Q: The target is the Tetracyclin repressor-like C-terminal domain-containing protein from Nitrospirota.

Target sequence: MADPQRRGCLIANTVMELSPHEKEIARTVSHALKMTEDTFFKVLTRAKQQGEIKKGQDPRALARFLTTMMQGTIVMIKAGASADLVNQTAETALSILD

Starting antibody Fv, numbered sequentially along its heavy (H:) and light (L:) chains: VH: QVQLVQSGAEVKKPGSSVKVSCKASGGLSGLDIISWVRQAPGQGLEWMGWIIELFGLENYAQKFQGRVIITADESSNTAYMELNSLKSEDTAVYYCAKEDFLRALLSGGSVSIALDIWGQGTMVTVSS VL: DIVLTQTPLSLPVSLGDQASISCRSSQSLVYSNGNSRLHWYLQKPGQSPKLLIYKASNRASGVPDRFSGSGSGTDFTLKISRVEAEDLGVYFCSQGALFSPVTFGAGTKLELK

The two are predicted to dock like this:
């Protein structure tokens, strides 16, 4: 079910208003995004329990932010953004974990 | 403790393909950065590429673009590297390595790649 | 691609010596928060490489404190305060960012005189 080629394409091409067929695709994309968020959440919760992130950090909120950032990063890569731009943007976003 | 265990040595003819497996004993997450690095006899280390399966992201060294395919199967905790159109200069030990994506980021807020855990290596010999 | 130049390529030592290995980058490796994306590995004979130092100066888990990394920008140094037999092998510096090619130095062989 989780075909990386299919999932990556759908996530990168978000549409604001959708036909019924496009709404079915949107539900598939929402599920994939939730799976990604849940994966981040598991790892961040473990990191918090191990003292690897600040006590005031909310693992769910961070997971949601990282999911959004990664989708934006993938879009920028597919649009031809330079590696320097992408890496600098990711590093700025990740400073939230400090 | 995570260990990476690679498939056994292979002898190949020029023009053929090889697919090396790399199994993670502690499990393989879609968030892991899975890298492949090779070392020709008596030579240094040469990065081939990496993937992060969860995001469908991959990055290959230009030298190997079009000849190498890196994949991962989270359900079997196994990553793979396939190298096509083999030549004698592809004779090398092939290593898989991994880094936890979030642990790398949490250790200083940098997107740096530091290969933490390495497999034992797989010798691939290409000869006629 | 970023080129890493290691010197020396061969470093003969006696046990107990201090050893110093240099790595120079063709481009600055310093990033926005002051971190340098430079790492050091040791490959003992017949073994896989093992991470020693990450981000220029941080020792990996289980690495003795006789190993230290220093430098920033383009010039980096790995020092061993007192060489032991288990430290012999080839040392590689490496750099890499998530969305850029990873590169390695050519290696420095630490060997007995």
């Amino acid at each position: 079910m989780a075909d990386p080629q299919r999932r990556g394409c759908l996530i990168a091409n978000t549409v604001m208003e959708l036909s019924p067929h496009e709404k079915e695709i949107a539900r598939t994309v929402s599920h994939a995004l939730k799976m990604t968020e849940d994966t981040f959440f598991k790892v961040l919760t473990r990191a918090k329990q191990q003292g690897e992130i600040k006590k005031g950090q909310d693992p769910r909120a961070l997971a949601r932010f990282l999911t959004t950032m990664m989708q934006g990063t993938i879009v920028m890569i597919k649009a031809g953004a330079s590696a320097d731009l992408v890496n600098q943007t990711a590093e700025t976003a990740l400073s939230i974990l400090d | 403790q995570v260990q990476l265990v690679q498939s056994g040595a292979e002898v190949k003819k020029p023009g053929s393909s090889v697919k090396v497996s790399c199994k993670a004993s502690g499990g393989l997450s879609g968030l892991d950065i899975i890298s492949w690095v090779r070392q020709a006899p008596g030579q240094g280390l040469e990065w081939m590429g990496w993937i992060i399966e969860l995001f469908g992201l991959e990055n290959y060294a230009q030298k190997f673009q079009g000849r190498v395919i890196i994949t991962a199967d989270e359900s079997s905790n196994t990553a793979y590297m396939e190298l096509n159109s083999l030549k004698s200069e592809d004779t090398a030990v092939y290593y898989c390595a991994k880094e936890d994506f979030l642990r790398a980021l949490l250790s200083g807020g940098s997107v740096s790649i530091a290969l933490d855990i390495w497999g034992q290596g797989t010798m691939v010999t290409v000869s006629s | 691609d970023i080129v890493l130049t290691q010197t020396p390529l061969s470093l003969p030592v006696s046990l107990g010596d201090q050893a110093s290995i240099s790595c120079r980058s063709s481009q600055s490796l310093v990033y926005s928060n002051g971190n340098s994306r430079l790492h050091w590995y040791l490959q003992k004979p017949g073994q896989s490489p093992k991470l020693l130092i990450y981000k220029a100066s941080n020792r990996a888990s289980g690495v003795p404190d006789r190993f230290s990394g220093s430098g920033s920008g383009t010039d980096f140094t790995l020092k061993i305060s007192r060489v032991e037999a288990e430290d012999l092998g080839v040392y590689f510096c490496s750099q890499g960012a998530l969305f850029s090619p990873v590169t390695f130095g050519a290696g420095t062989k630490l060997e007995l005189k």

A: All structures and outcomes here are model predictions, and none has been checked by experiment.

Q: What does H:L31R + H:V111A + L:S32N do?

A: The variant is predicted to bind more weakly, so the start remains the working design. In CDR-H1, H:Leu31 lies against target Thr39 and Phe40, a largely nonpolar patch that may suit charged arginine poorly. H:Val111 and L:Ser32 only graze the target. The model cannot place the variant reliably, so its new contacts are unknown.

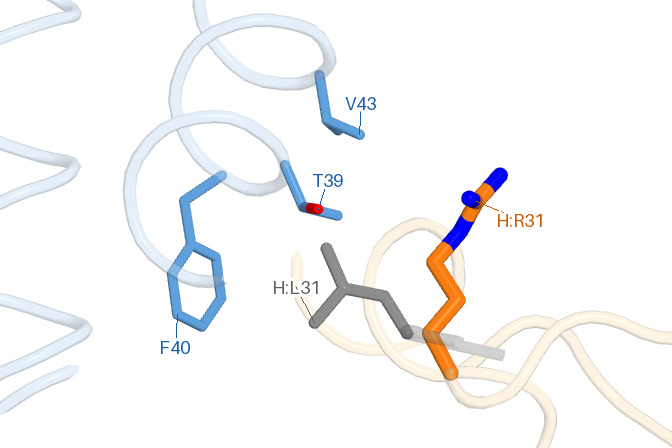
H:L31R beside target Thr39, Phe40 and Val43, with the old side chain gray, the new one orange and the target's residues blue. Dashes in these pictures mark polar contacts in a single prediction; the text goes by what most predictions agree on, which may be fewer bonds.

Q: And H:G108K + L:Y31L + L:S36N?

A: Predicted binding is about the same, and nothing is kept. In CDR-L1, L:Leu31 rests against target Glu91 as the tyrosine does, and neighboring L:Ser32 gains hydrogen bonds to that glutamate. H:Lys108 loses the glycine's faint touch on target Asp98, despite their opposite charges. Position L:36 makes no lasting contact either way.

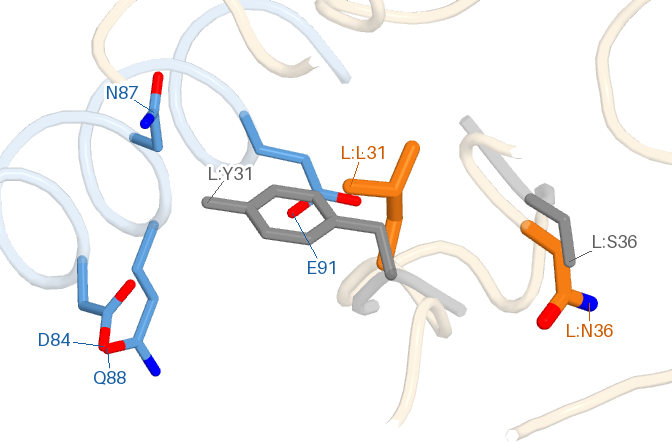
L:Y31L and L:S36N with target Asp84, Asn87, Gln88 and Glu91.

Q: What about H:L57I + H:F101E + L:L98I?

A: By the model, binding is about as likely as before, so the working design stays. In CDR-H3, H:Phe101 sits on target Phe40 and Met70; the glutamate instead meets Val43 and forms a salt bridge with Arg46. The pose shifts, H:Leu102 leaves its hydrophobic patch, and H:Ile57 loses target Ile74. New polar contacts may offset the lost packing.

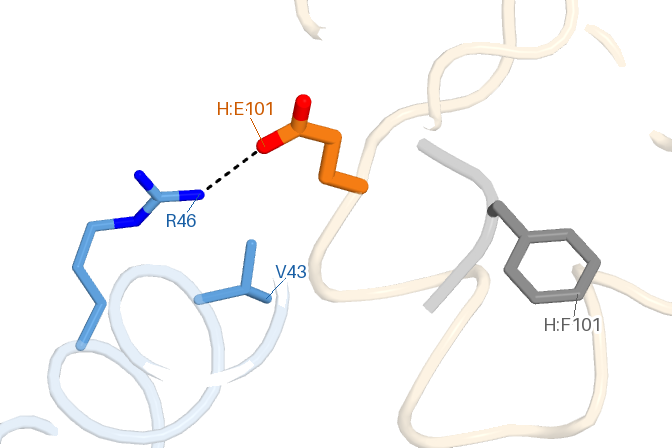
H:F101E with target Val43 and Arg46, the old binder laid onto the new pose.

Q: How does H:S29V + H:L106I + H:G108A fare?

A: It makes no real difference to predicted binding and is set aside. Changing H:Leu106 to isoleucine keeps contact with target Ile53 while trading Leu97 for Glu52, so this spot seems to tolerate either shape. H:Val29 brushes target Thr39 as the serine does, and H:Ala108 has no stable contact.

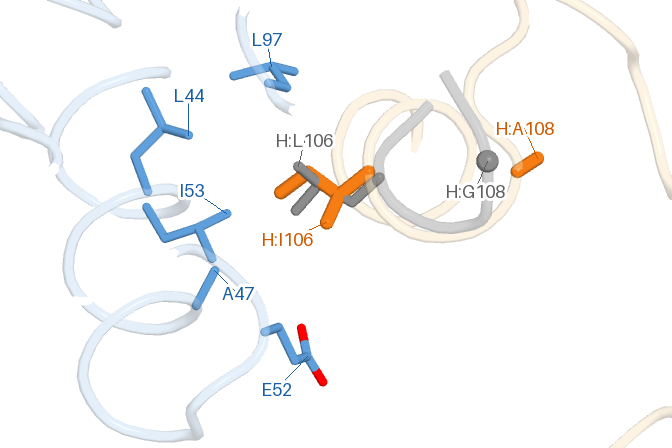
H:L106I and H:G108A with target Leu44, Ala47, Glu52, Ile53 and Leu97.

Q: What comes of H:I33V + H:F101L + L:Y31L + L:A97L?

A: Predicted binding is essentially level, and the start stays. The pose moves, with H:Leu101 on target Val43 rather than Phe40 and Met70. L:Leu31 and L:Leu97 keep their predecessors' partners, target Glu91 and Asn87. L:Ser32 gains a backbone hydrogen bond, but H:Leu102 loses target Phe40 and H:Leu106 loses Ile53, which may even things out.

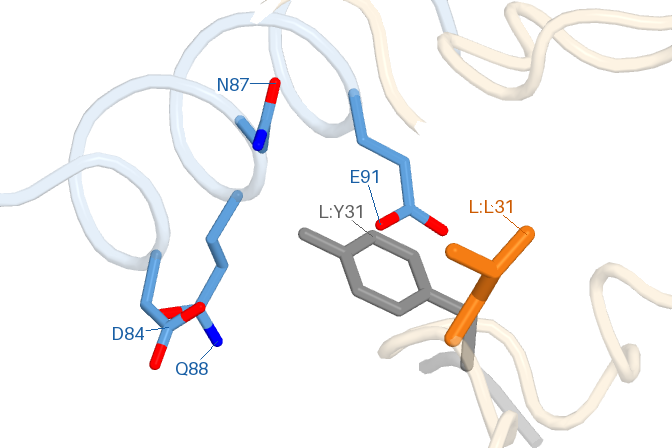
L:Y31L with target Asp84, Asn87, Gln88 and Glu91.

Q: And the step H:L106A + H:V111M + L:L98A + L:F99L?

A: This variant is far less likely to bind, by the model, and is dropped. In CDR-L3, L:Phe99 spans target Thr73, Ile77, Ala83, Val86 and Asn87, while H:Leu106 covers Ile53 and Leu97. Shrinking both plausibly leaves hydrophobic surface unfilled, though no trustworthy pose emerges to show it.

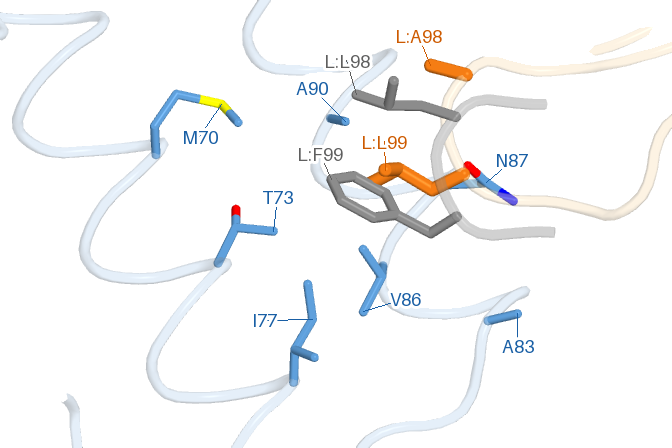
L:F99L and L:L98A with target Met70, Thr73, Ile77, Ala83, Val86, Asn87 and Ala90.

Q: What happens with H:F55T + H:G109N + L:F99D?

A: Predicted binding is much weaker, so none is kept. H:Phe55, in CDR-H2, nestles among target Thr36, Phe40, Met70 and Ile74. Threonine is much smaller, and aspartate at L:99 would bring a charge into a greasy site. Either could be costly, but the variant's placement is too uncertain to tell.

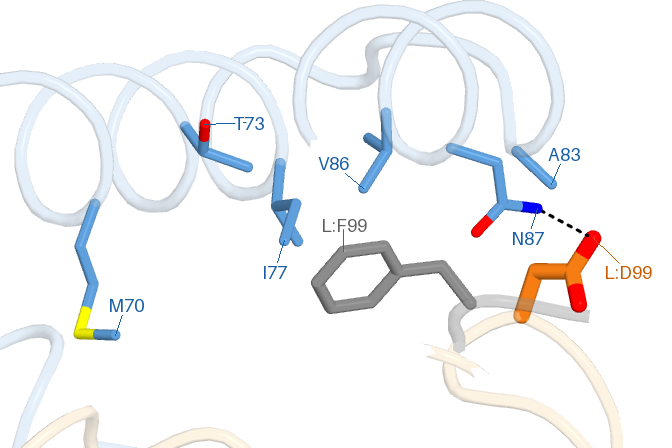
L:F99D with target Met70, Thr73, Ile77, Ala83, Val86 and Asn87.

Q: What about H:F55Y + H:V111E + L:S100R?

A: The model rates binding far less likely, without settling on a pose, and the step is discarded. Tyrosine adds a hydroxyl at H:Phe55's mostly nonpolar site, and glutamate at H:111 could repel nearby target Glu91. Bulky arginine replaces L:Ser100, which hydrogen-bonds to target Asn87. Their separate effects are unknown.

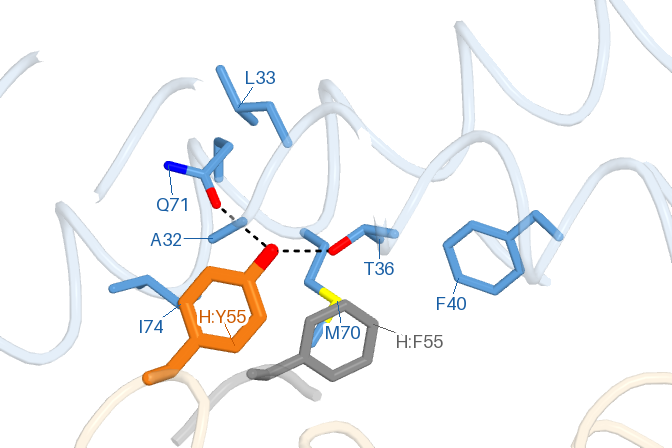
H:F55Y with target Thr36, Phe40, Met70, Gln71 and Ile74.

Q: And H:A104V + L:S32L + L:A97L?

A: This variant is predicted to bind more tightly and becomes the working design. Where L:Ser32 only skims target Glu91, leucine lies against Gln88 and Glu91, probably using the carbon stretches of those polar side chains. L:Leu97 stays on target Asn87, and H:Val104 just reaches Leu94. H:Leu105 gains target Leu97, while H:Leu102 loses Phe40. Added packing may explain the gain, though no mutation is isolated.

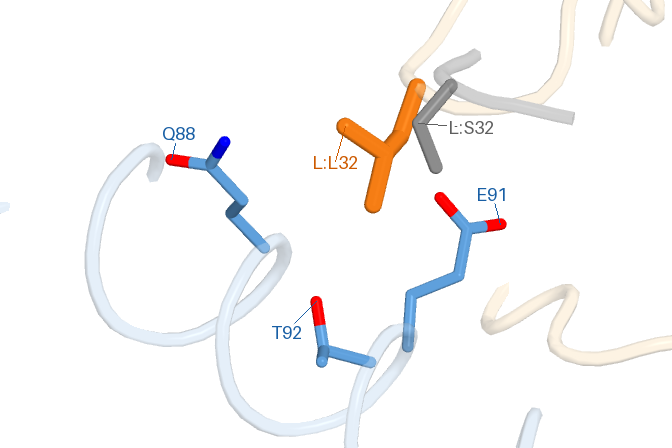
L:S32L with target Gln88, Glu91 and Thr92.

Q: What does H:L57I + H:L102R + H:L105V do?

A: Predicted binding hardly moves, and the working design stands. Each replacement keeps its partners on the target: H:Ile57 has Ile74, H:Arg102 has Val43, and H:Val105 has Leu94 and Leu97. Arginine's carbon chain can apparently stand in for leucine in this setting.

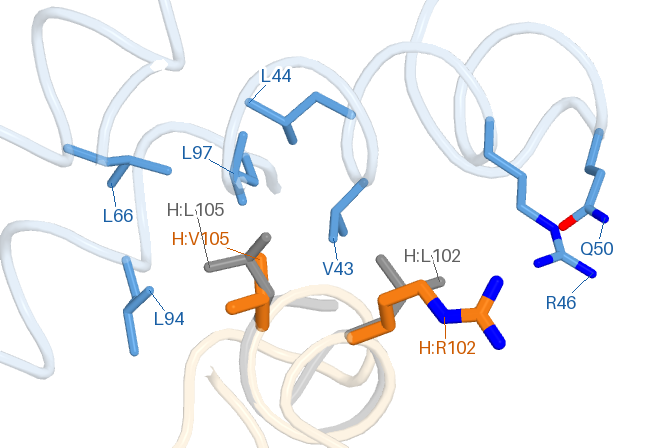
H:L105V and H:L102R with target Val43, Leu44, Leu66, Leu94 and Leu97.

Q: How about H:G109S + L:L32E + L:L97A?

A: Weaker binding is predicted, so both leucines stay. L:Glu32 keeps target Gln88 and hydrogen-bonds to Thr92, but loses the packing on Glu91, perhaps through charge repulsion. L:Ala97 still meets target Asn87, with less surface to offer. H:Ser109 settles on target Ser95 in place of the glycine's glancing contacts.

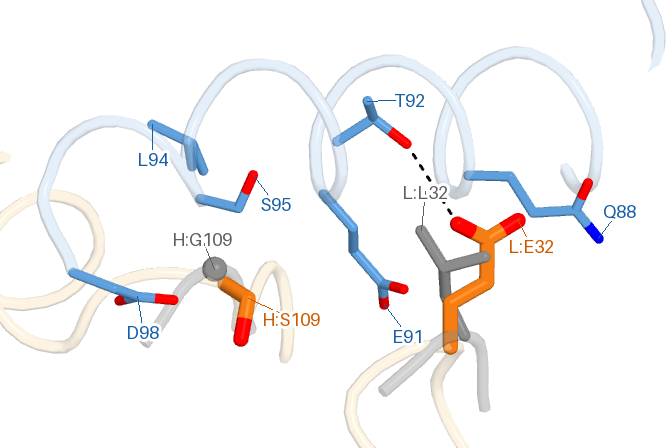
H:G109S and L:L32E with target Gln88, Glu91, Thr92, Leu94, Ser95 and Asp98.

Q: What comes of H:G56D + H:F101L + L:Y31L?

A: Binding is more likely, by the model, and all three are carried forward. L:Leu31 keeps only target Glu91, giving up the tyrosine's packing on Asn87 and Gln88 and its hydrogen bonds to the backbone of Asp84 and Gln88. H:Leu101 loosens its hold on target Phe40, which H:Leu102 regains, and H:Leu105 trades target Leu97 for Met69. H:Asp56 makes no lasting contact. CDR-H3 may seat better, but the contacts don't clearly explain the gain, and both leucine mutations also appear in an earlier neutral step.

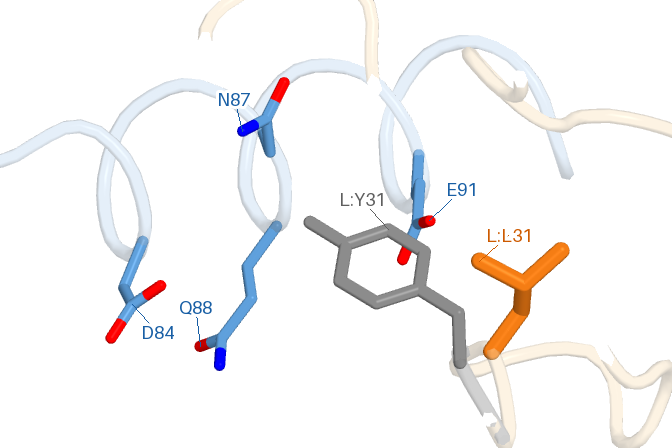
L:Y31L with target Asp84, Asn87, Gln88 and Glu91.

Q: And H:L102R + H:G109Q + L:L32Y?

A: The variant is predicted to bind much more weakly and is not adopted. H:Arg102 keeps target Val43 but abandons Phe40 and Leu44 for a hydrogen bond to Gln50 and a salt bridge with Glu52. The pose shifts, and H:Leu105 leaves target Leu66 and Met69. L:Tyr32 holds on to target Glu91, and H:Gln109 stays marginal. Arginine is tolerated earlier, when H:Leu102 covers only Val43, so it may cost more now that there is more packing to lose.

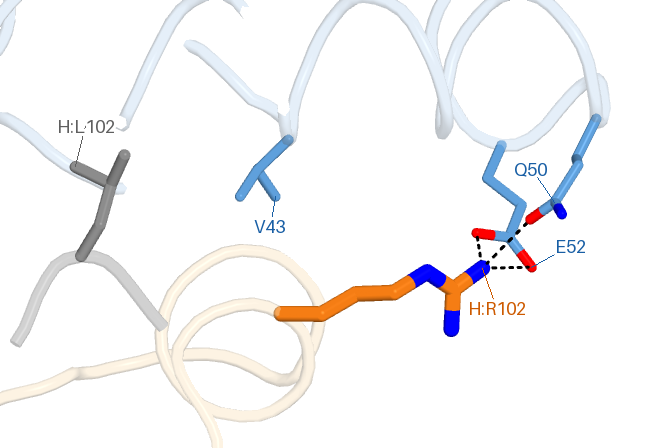
H:L102R with target Val43, Gln50 and Glu52, the old binder laid onto the new pose.

Q: What about H:L54H + L:L97S + L:F99V?

A: By the model, binding becomes far less likely, and the working design is retained. L:Val99 still reaches target Ile77 and Val86 and adds Ala83, but loses Thr73 and Asn87, backbone hydrogen bond included. H:His54 gives up target Thr39 while hydrogen-bonding to Thr36, and L:Ser97 swaps packing on target Asn87 for a hydrogen bond. These new bonds seem a poor exchange for hydrophobic bulk.

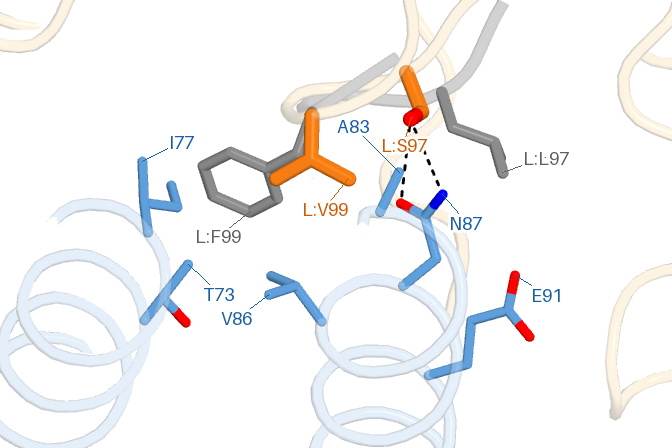
L:F99V and L:L97S with target Thr73, Ile77, Ala83, Val86, Asn87 and Glu91.

Q: How does H:F55W + H:L102W + H:V111A + L:L31H fare?

A: It is predicted to bind more weakly, so it is left behind. H:Trp55 keeps the phenylalanine's partners and adds a hydrogen bond to target Thr36, while H:Trp102 extends to target Ala47, Glu52 and Ile53. L:His31 remains on target Glu91. However, H:Ala111 loses target Asn87 and Glu91, L:Leu32 loses its backbone hydrogen bond to Glu91, and H:Leu54 loses Thr39. Those losses may outweigh the rings' added reach.

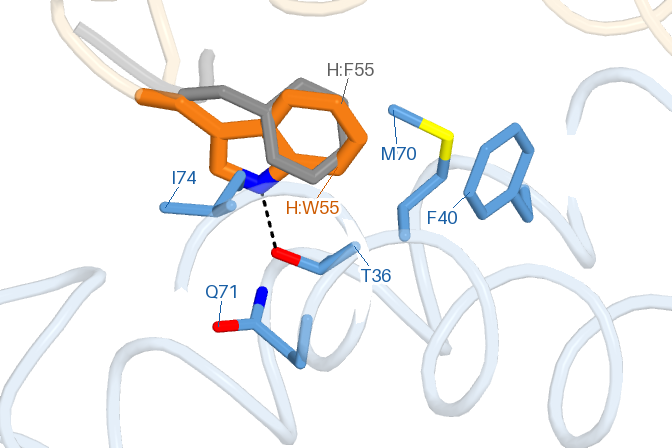
H:F55W with target Thr36, Phe40, Met70, Gln71 and Ile74.

Q: And H:L105W + H:G109V + L:L98Q?

A: Much weaker binding is predicted, and nothing is kept. H:Trp105 meets the same target residues as the leucine: Phe40, Leu66, Met69, Met70 and Leu94. H:Val109 loses the glycine's light contacts, and L:Gln98, like the leucine, skims target Met70 and Asn87. So little change doesn't explain the drop, though tryptophan may crowd the site or valine may strain CDR-H3.

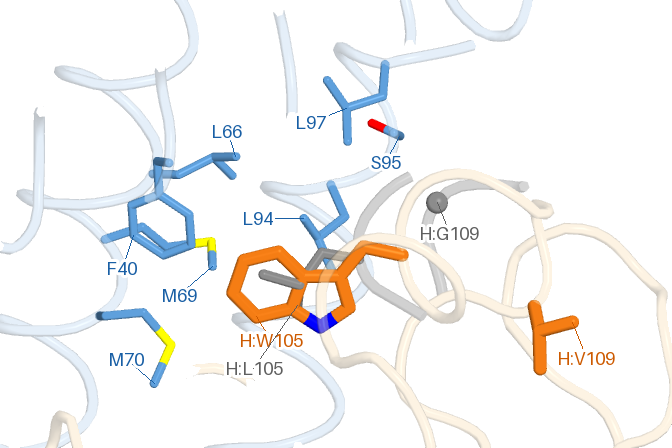
H:L105W and H:G109V with target Phe40, Leu66, Met69, Met70, Leu94, Ser95 and Leu97.

Q: What does H:R103K + H:I113L + L:L31V + L:N35S do?

A: Tighter binding is predicted, and all four join the working design. L:Val31 rests on target Glu91 just as the leucine does, and the other three positions have no stable target contact before or after. The contacts leave the gain unexplained; an effect on loop shape is possible.

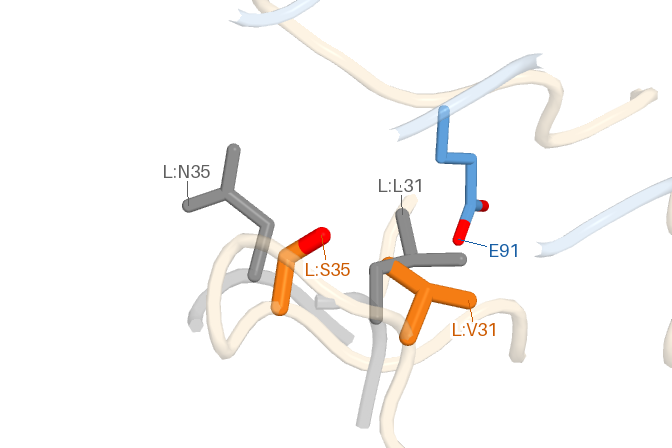
L:L31V and L:N35S with target Glu91.

Q: Which design comes out best?

A: That last one, which has a confidently modelled interface and is predicted to bind far more tightly than the start. It carries H:G56D + H:F101L + H:R103K + H:A104V + H:I113L + L:Y31V + L:S32L + L:N35S + L:A97L.

Final sequence: VH: QVQLVQSGAEVKKPGSSVKVSCKASGGLSGLDIISWVRQAPGQGLEWMGWIIELFDLENYAQKFQGRVIITADESSNTAYMELNSLKSEDTAVYYCAKEDLLKVLLSGGSVSLALDIWGQGTMVTVSS VL: DIVLTQTPLSLPVSLGDQASISCRSSQSLVVLNGSSRLHWYLQKPGQSPKLLIYKASNRASGVPDRFSGSGSGTDFTLKISRVEAEDLGVYFCSQGLLFSPVTFGAGTKLELK

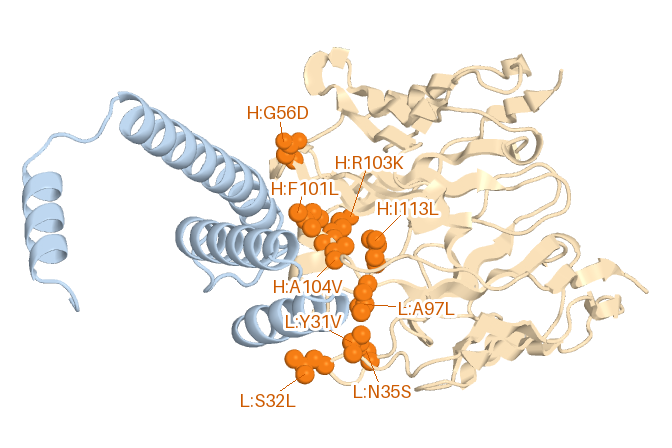
The whole final complex, with the target pale blue, the binder pale orange and side chains that differ from the start as orange spheres.

Q: What does this target want from a binder?

A: The predictions favor hydrophobic coverage of its helices, anchored by phenylalanines: H:Phe55 among target Thr36, Phe40, Met70 and Ile74, and L:Phe99 against Met70, Thr73, Ile77, Val86 and Asn87. Every step replacing either fares worse, though always with other mutations present.

Medium aliphatic side chains are favored around them. H:Leu31 and H:Leu54 cover target Thr39, H:Leu102 covers Phe40, Val43 and Leu44, and H:Leu105 covers Leu66, Met69, Met70 and Leu94. Even polar target Asn87 and Glu91 take packing, from H:Val111, L:Val31, L:Leu32 and L:Leu97, supported by backbone hydrogen bonds and small L:Ser100.

The predictions argue against shrinking the anchors, enlarging the CDR-H3 leucines to tryptophan, replacing H:Gly109, or placing acidic residues beside target Glu91. Trading hydrophobic packing for a salt bridge at best breaks even.